Q: What is the target here, and which binder are we starting from?
Target, a rhodanese domain-containing protein from Pseudomonadota: MKHFAAGAMLALFALGLPAQGLAGDVDPASVPEIKRSKLQLYLTPQDAYEIMRKDAAHTLFLDVRTRAEAMYVGMPTMADGLVPYVEHQELMTDWDERRHMYQLMANSDFLPEAESRLKAKGLTKADRVILICRSGDRSARAADLLANAGYTQVYSITDGFEGDAAKDGPQAGQRIVNGWKNAGLPWTYKLEKQKMYFPR
Starting binder, a nanobody of 117 residues: QVQLVESGGGLVQSGDSLRLSCTASGRPLSRLPMGWYRQAPGKRRELVADITRSGVTIYADSVKGRFTISRDNTKDTVYLQMNSLKPEDTAVYYCNADDVKILYEYWGKGTQVTVSS

In silico complex, binder last:
Amino acid sequence: MKHFAAGAMLALFALGLPAQGLAGDVDPASVPEIKRSKLQLYLTPQDAYEIMRKDAAHTLFLDVRTRAEAMYVGMPTMADGLVPYVEHQELMTDWDERRHMYQLMANSDFLPEAESRLKAKGLTKADRVILICRSGDRSARAADLLANAGYTQVYSITDGFEGDAAKDGPQAGQRIVNGWKNAGLPWTYKLEKQKMYFPR
Amino acid sequence: QVQLVESGGGLVQSGDSLRLSCTASGRPLSRLPMGWYRQAPGKRRELVADITRSGVTIYADSVKGRFTISRDNTKDTVYLQMNSLKPEDTAVYYCNADDVKILYEYWGKGTQVTVSS
Repeated sequence: MKHFAAGAMLALFALGLPAQGLAGDVDPASVPEIKRSKLQLYLTPQDAYEIMRKDAAHTLFLDVRTRAEAMYVGMPTMADGLVPYVEHQELMTDWDERRHMYQLMANSDFLPEAESRLKAKGLTKADRVILICRSGDRSARAADLLANAGYTQVYSITDGFEGDAAKDGPQAGQRIVNGWKNAGLPWTYKLEKQKMYFPR
Repeated sequence: QVQLVESGGGLVQSGDSLRLSCTASGRPLSRLPMGWYRQAPGKRRELVADITRSGVTIYADSVKGRFTISRDNTKDTVYLQMNSLKPEDTAVYYCNADDVKILYEYWGKGTQVTVSS
């Protein structure tokens, strides 16, 4: 005899989202999958600016873009340092057909360099770390590497430095929507050597 | 135009609790960073607690674990729950709202908190 067992639909909302984290926060459900991180800690550029204005002494703010990006696009003045998550090949001879760009390579120095910057600021892995990249993808991946290494408060800026590309209209593909620069937050082309990254 | 009005100050004994409120008016202010500062006689104004637009909280080291900042966006109100008060907490407490988009800070007139030993 066949029985109709009532199909129990498990609530998909039991991912352990902090109840207080949904009020006034970046809604984790609204974050595109490519920008999601294991710790689910997200900031807008404006939130990161406010934190750095008021609590910089307990926060490590890292730019995880390439050296070329910092050099030519600029860098947040409030960032404590540049620690690339990925970097250009020395000769840049390979092309990424899917992304329509020169191929980038994993930076094996990322974890030890991030830890060095943390210690230099007198912080521990229990302190706040804020990561920014171009548009929130790489900073989410970098946040996962830090989380796997025992960091407990790693925030990713979901809009990044330049922001998302516009989806339609005459400026489709241009980064005019959101992000640190478009928000008018402090940044510079005039880099400080002591903040920069020099490969080992 | 934004006005911030604090309430809930007073005279209490060491170990007591107080809850401060700050209500904003003049325009919709939900999701501005808001916080509390304090100034004791002869000292500089210092940050006590802040809550960012997205709800991340910041506390001065001297109040961590004793004070809690919270916000009710439906009432445009920020609260400071102050537990285990000490004489060192005696100060005028000021509400602050930080409009990052125009780089301007709004301040309340302050409310006195006095903690007797």

A: The target belongs to a family best known for handling sulfur, and the sequence may be one domain of a larger protein. The site to watch centres on a helix from Q46 to D55, with acids (D47, E50, D55) and bases (R53, K54) close together. Beside it lie the loop A23 to D25 and the strand residues L43, R128 and Y155, so greasy surface sits next to charge. Residues are counted straight along each chain. The structures are modelled, and every effect on binding is a reasonable guess from a prediction model, not a measurement. The model cannot place the starting binder reliably, so its contacts are unknown.

Q: Take T52L, R53D and S54G in CDR2 with L103R in CDR3. With the old contacts unknown, does this variant sacrifice binding strength?

A: Yes, some predicted strength is sacrificed, and the starting binder remains the running best. The new side chains have no dependable placement either, so the contacts cannot say why, or which of the four edits matters.

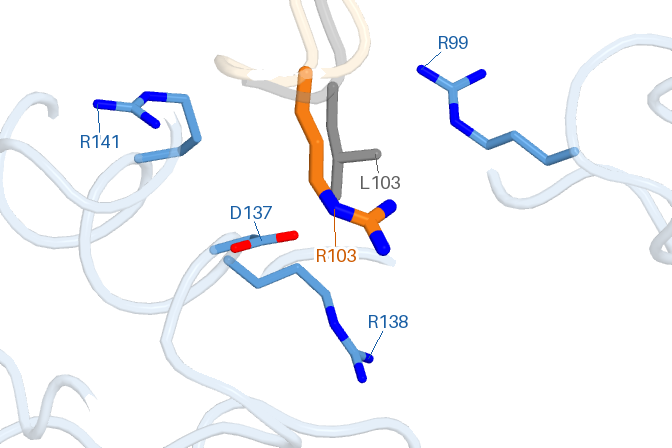
Close-up of L103R, with the old binder laid onto the new pose: old side chain gray, new one orange, and target residues R99, D137, R138 and R141 blue. These views use one predicted model apiece and draw its polar contacts as dashes; the discussion ignores those that don't recur across predictions.

Q: What happens to binding if we go with R53L, S54K and I58N in CDR2, plus D98Y in CDR3? The old contacts are still unknown.

A: Binding is predicted to get weaker, so this set is dropped too. D98Y trades a negative charge for an aromatic ring and S54K adds a positive charge, but without a trustworthy pose neither change can be tied to the result.

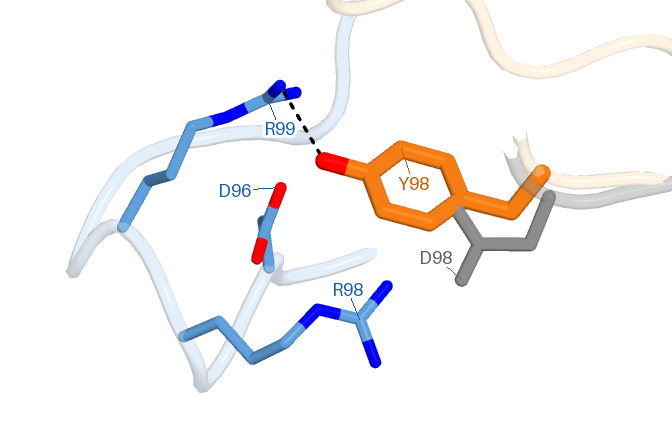
Close-up of D98Y, with the old binder laid onto the new pose, and target residues D96, R98 and R99.

Q: If the binder carried P33M alone, in CDR1, would its binding to the target get stronger? What P33 touches is unresolved.

A: No, it is expected to weaken instead, and P33 stays. Methionine is longer and more flexible than proline, but its position against the target is unresolved as well, so the loss goes unexplained.

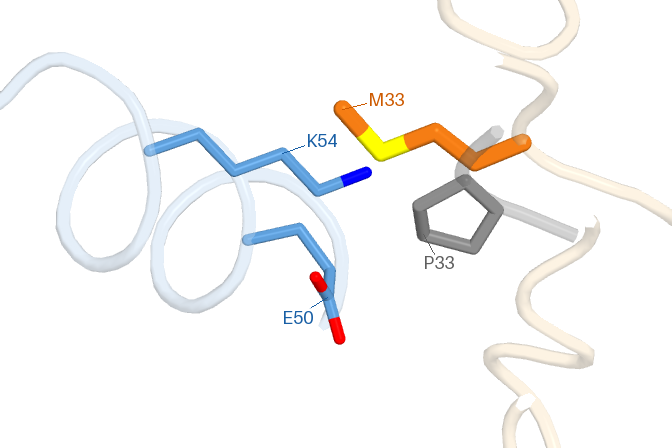
Close-up of P33M, with target residues E50 and K54.

Q: Explain what P33M does when it comes with V56F in CDR2 and L103T and Y104K in CDR3. None of the old residues has a known contact.

A: Together they greatly enhance the predicted binding, and this variant becomes the running best. The pose is now resolved. The binder's M33 rests against the target's E50 and K54, and F56 settles among G21, G24, L43, I51 and Y155. T103 only grazes Y49 and R53, while K104 has no lasting contact. A large aromatic side chain plausibly suits that greasy patch, but the edits arrived together, so none can claim the gain. P33M alone did not deliver it.

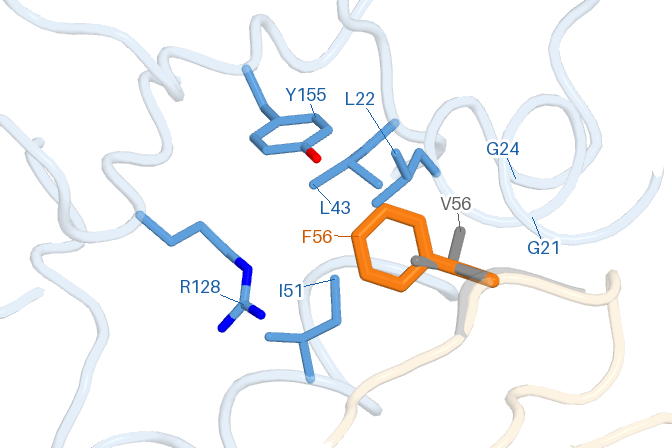
Close-up of V56F, with the old binder laid onto the new pose, and target residues G21, L22, G24, L43, I51, R128 and Y155.

Q: Can I order R31G without worrying about losing binding? In the running best, R31 sits in CDR1 and makes no lasting contact with the target.

A: Yes, binding should improve according to the prediction, and G31 is carried forward. This was a single edit, so the gain belongs to it. Glycine makes no lasting contact either, so the interface does not show where the benefit comes from.

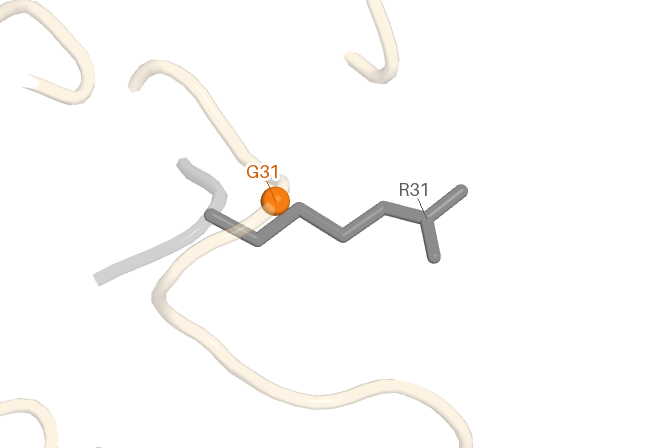
Close-up of R31G, with no target residue close enough to be drawn.

Q: With respect to the target, does the variant with S54M and Y59D, both in CDR2, bind more tightly than the running best? S54 hydrogen-bonds to the target's D47 and to the backbone of G24, while Y59 just brushes Q20.

A: No; binding is predicted to be much weaker, and the pose is no longer reliable. Both edits are discarded. Methionine cannot replace serine's hydrogen bonds, which may be part of the reason, though Y59D changed at the same time.

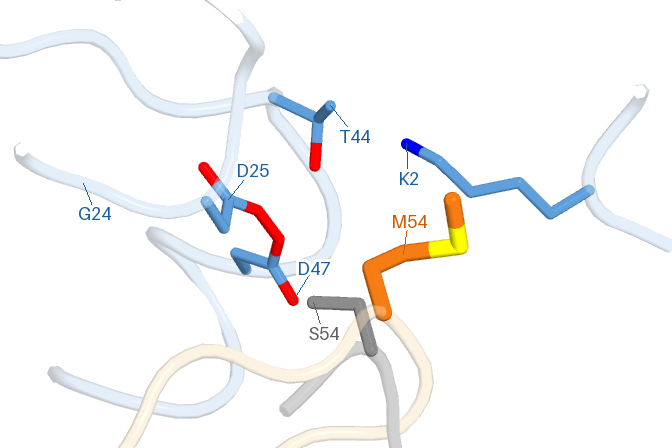
Close-up of S54M, with target residues K2, G24, D25, T44 and D47.

Q: Does the pair L32F and M34T sacrifice binding strength? Both positions are in CDR1, and neither old residue holds a lasting contact.

A: No, predicted strength improves, and both edits join the running best. F32 and T34 still make no lasting contact themselves. The change shows up elsewhere: the binder's S54 now also lies against the target's D25. The effect may therefore be indirect, and the two edits cannot be separated.

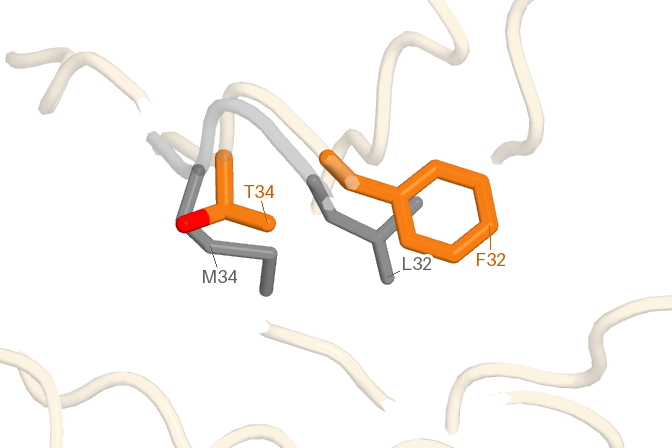
Close-up of L32F and M34T, with no target residue close enough to be drawn.

Q: What happens to binding if we go with F56L and I58L in CDR2? F56 lies against the target's A23, G24, L43, I51 and Y155, and I58 against I51 and D55.

A: Binding is predicted to get weaker, so F56 and I58 stay. Both leucines now reach only I51. Leucine is greasy but smaller than phenylalanine and has no ring, which probably leaves the patch less well covered.

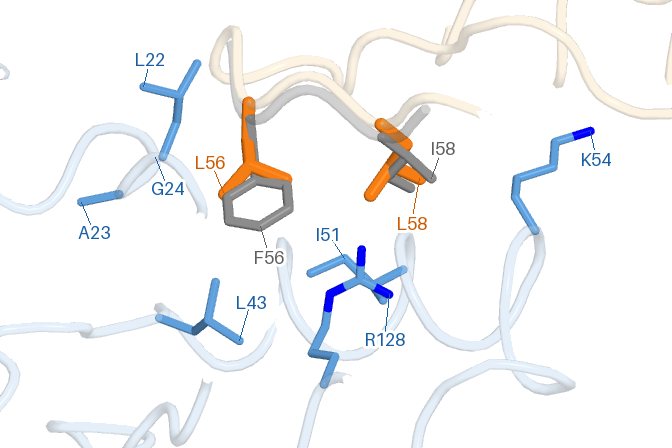
Close-up of F56L and I58L, with target residues L22, A23, G24, L43, I51, K54 and R128.

Q: If the binder carried T103W and E105D in CDR3, would its binding to the target get stronger? T103 rests against the target's R53, and E105 forms a salt bridge with K54.

A: No, it is expected to weaken instead, and by a lot. The running best is unchanged. W103 gives up R53 for a hydrogen bond to Y49, and D105 keeps the salt bridge to K54. Those contacts do not account for so large a drop.

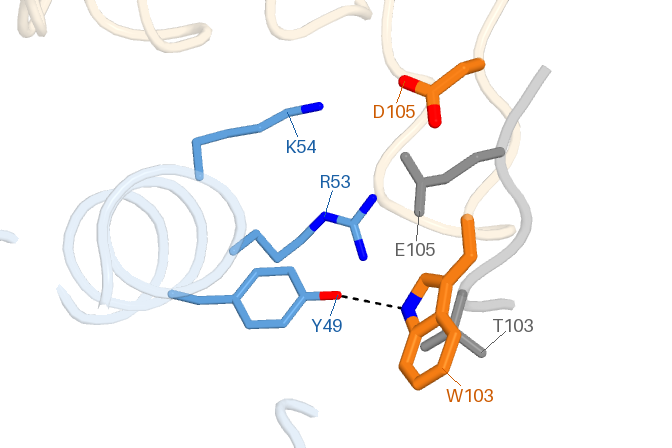
Close-up of T103W and E105D, with target residues Y49, R53 and K54.

Q: Explain what G55Y and F56N in CDR2 do together with D98E and E105Q in CDR3. G55 has no lasting contact and F56 covers the greasy patch. D98 bridges to the target's R53 and K54, and E105 to K54.

A: The set badly impairs predicted binding and the pose is lost, so nothing is kept. Polar asparagine is a poor match for a greasy patch, and E105Q removes a charge that faced a lysine. Either could contribute, but four edits at once hide the main cause.

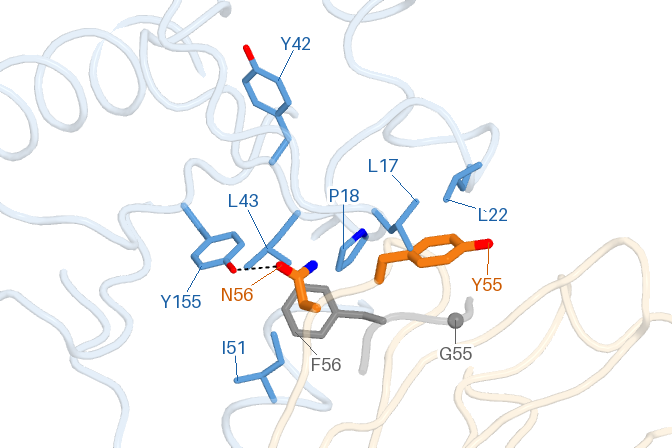
Close-up of F56N and G55Y, with target residues L17, P18, L22, Y42, L43, I51 and Y155.

Q: Can I order R53K and F56L, both in CDR2, without worrying about losing binding? The binder's R53 lies against the target's Q46 and E50, forms a salt bridge with E50, and hydrogen-bonds to it through its backbone. F56 is in its usual patch.

A: No, binding likely drops, and the predicted loss is large. The running best stands. K53 keeps the backbone hydrogen bond and still lies against E50, but the salt bridge and the contact with Q46 are gone. L56 touches L22, A23, G24 and I51, missing L43 and Y155. A new hydrogen bond from T57 to the backbone of G21 does not make up for this. Weaker charge pairing and a smaller greasy side chain may both contribute.

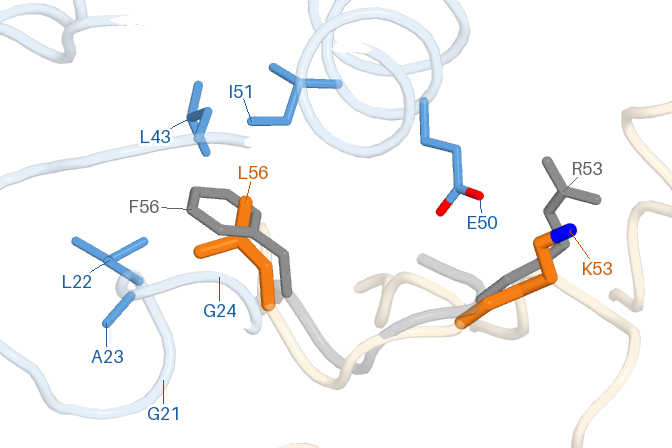
Close-up of F56L and R53K, with target residues G21, L22, A23, G24, L43, E50 and I51.

Q: With respect to the target, does the I102A variant bind more tightly than the running best? I102 is in CDR3 and has no lasting contact.

A: No, predicted binding is essentially unchanged, so the running best keeps I102. A102 makes no lasting contact either. Nearby, the binder's V100 loses its contact with the target's R53, which seems to cost little here.

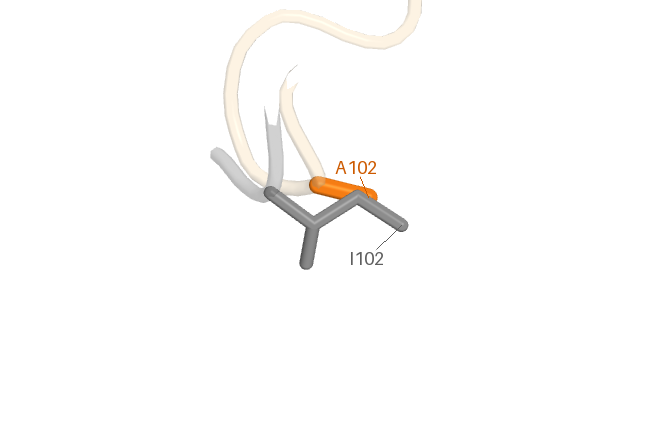
Close-up of I102A, with no target residue close enough to be drawn.

Q: Does the CDR2 set D50E, T52I, G55V and I58E sacrifice binding strength? D50 grazes the target's K54. T52 hydrogen-bonds to D47 and rests against E50. G55 has no lasting contact, and I58 lies against I51 and D55.

A: Yes, a great deal of predicted strength is sacrificed, along with the reliable pose. All four are rejected. I58E would put a negative charge where isoleucine sat beside the acidic D55, a plausible source of repulsion, but the set does not isolate it.

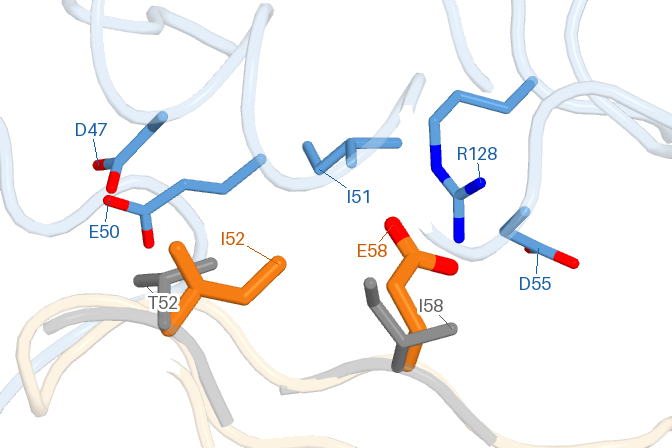
Close-up of T52I and I58E, with the variant laid onto the earlier design's pose, and target residues D47, E50, I51, D55 and R128.

Q: What happens to binding if we go with N96Q alone? N96 is in CDR3 and hydrogen-bonds to the target's K54.

A: Binding is predicted to get weaker, and N96 stays. Q96 only skims K54, without the hydrogen bond. Glutamine carries the same polar group on a longer side chain, so length probably matters here.

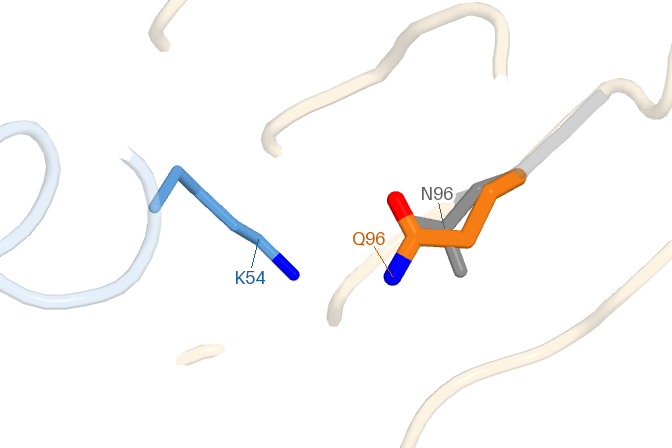
Close-up of N96Q, with the old binder laid onto the new pose, and target residue K54.

Q: If the binder carried S54R and F56Y in CDR2, would its binding to the target get stronger? S54 lies against the target's D25 and hydrogen-bonds to D47, and F56 is in its greasy patch.

A: No, it is expected to weaken instead, so both old residues remain. R54 has only glancing contact with A23, D25, T44 and D47. Y56 keeps L43, I51 and Y155 and gains hydrogen bonds to R128 and Y155, but loses A23 and G24. The added polar contacts apparently do not repay what the pair loses.

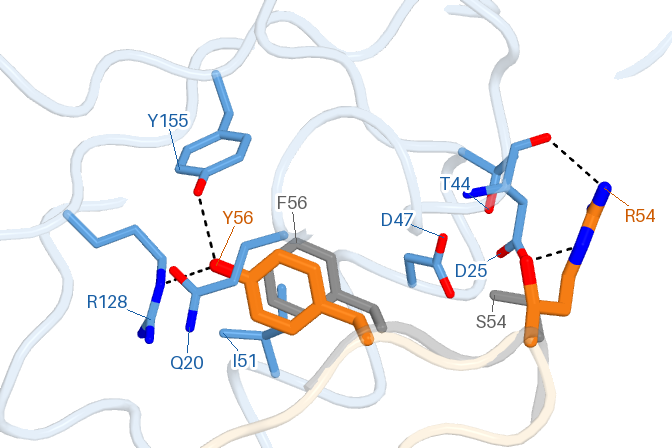
Close-up of F56Y and S54R, with target residues Q20, D25, T44, D47, I51, R128 and Y155.

Q: Explain what D50N, T52Q and S54T in CDR2 do with D98E in CDR3. D50 grazes the target's K54, T52 and S54 both hydrogen-bond to D47, and D98 bridges to R53 and K54.

A: They strongly impair predicted binding, and the pose is lost, so the running best is untouched. These swaps are mostly conservative: D98E even keeps its charge. Several small changes in size may add up, but the contacts cannot say which one hurts.

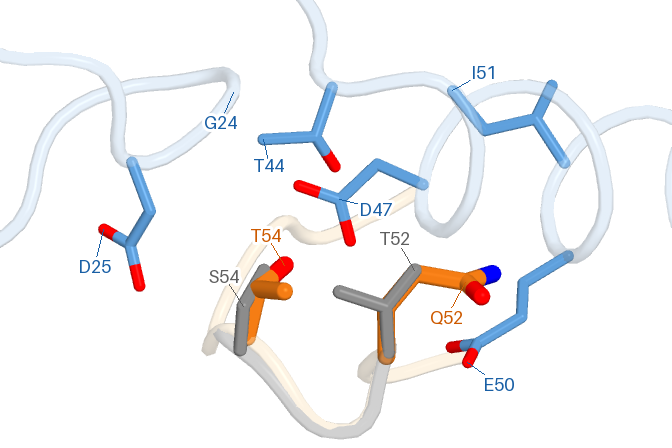
Close-up of T52Q and S54T, with the variant laid onto the earlier design's pose, and target residues G24, D25, T44, D47, E50 and I51.

Q: Which design is the overall best, then?

A: It is the one carrying P33M, V56F, L103T, Y104K, R31G, L32F and M34T, predicted to be far better than the start and placed with confidence.
Final binder: QVQLVESGGGLVQSGDSLRLSCTASGRPLSGFMTGWYRQAPGKRRELVADITRSGFTIYADSVKGRFTISRDNTKDTVYLQMNSLKPEDTAVYYCNADDVKITKEYWGKGTQVTVSS

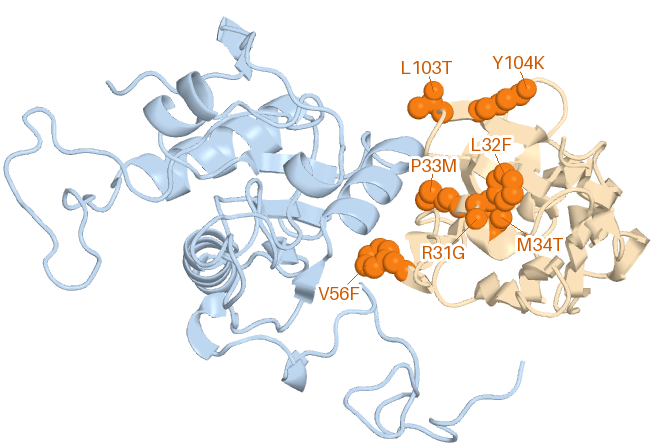
The whole final complex, with the target pale blue, the binder pale orange, and the side chains that differ from the start as orange spheres.

Q: So what does this target want from a binder?

A: The predictions favor a large aromatic, greasy side chain at binder position 56, over the target's L43, I51 and Y155. Phenylalanine holds that place, and leucine, asparagine and tyrosine all sat in losing sets. Position 58 favors isoleucine against I51 and D55, and an acid there looks risky. Around the helix, charges should pair: arginine at 53 with E50, and acids at 98 and 105 with R53 and K54. Small polar side chains suit 52 and 54, near D47. Most of these positions were only changed in company, so their individual weight is uncertain.

Single edits give firmer hints: asparagine beats glutamine at 96, glycine beats arginine at 31, and 102 tolerates alanine. Methionine at 33 helped only as part of a set. Avoid trading a matched side chain for a merely similar one, and avoid judging an edit by one new hydrogen bond. One possible weakness remains untested: the binder's D61 lies near the target's D127, and like charges repel.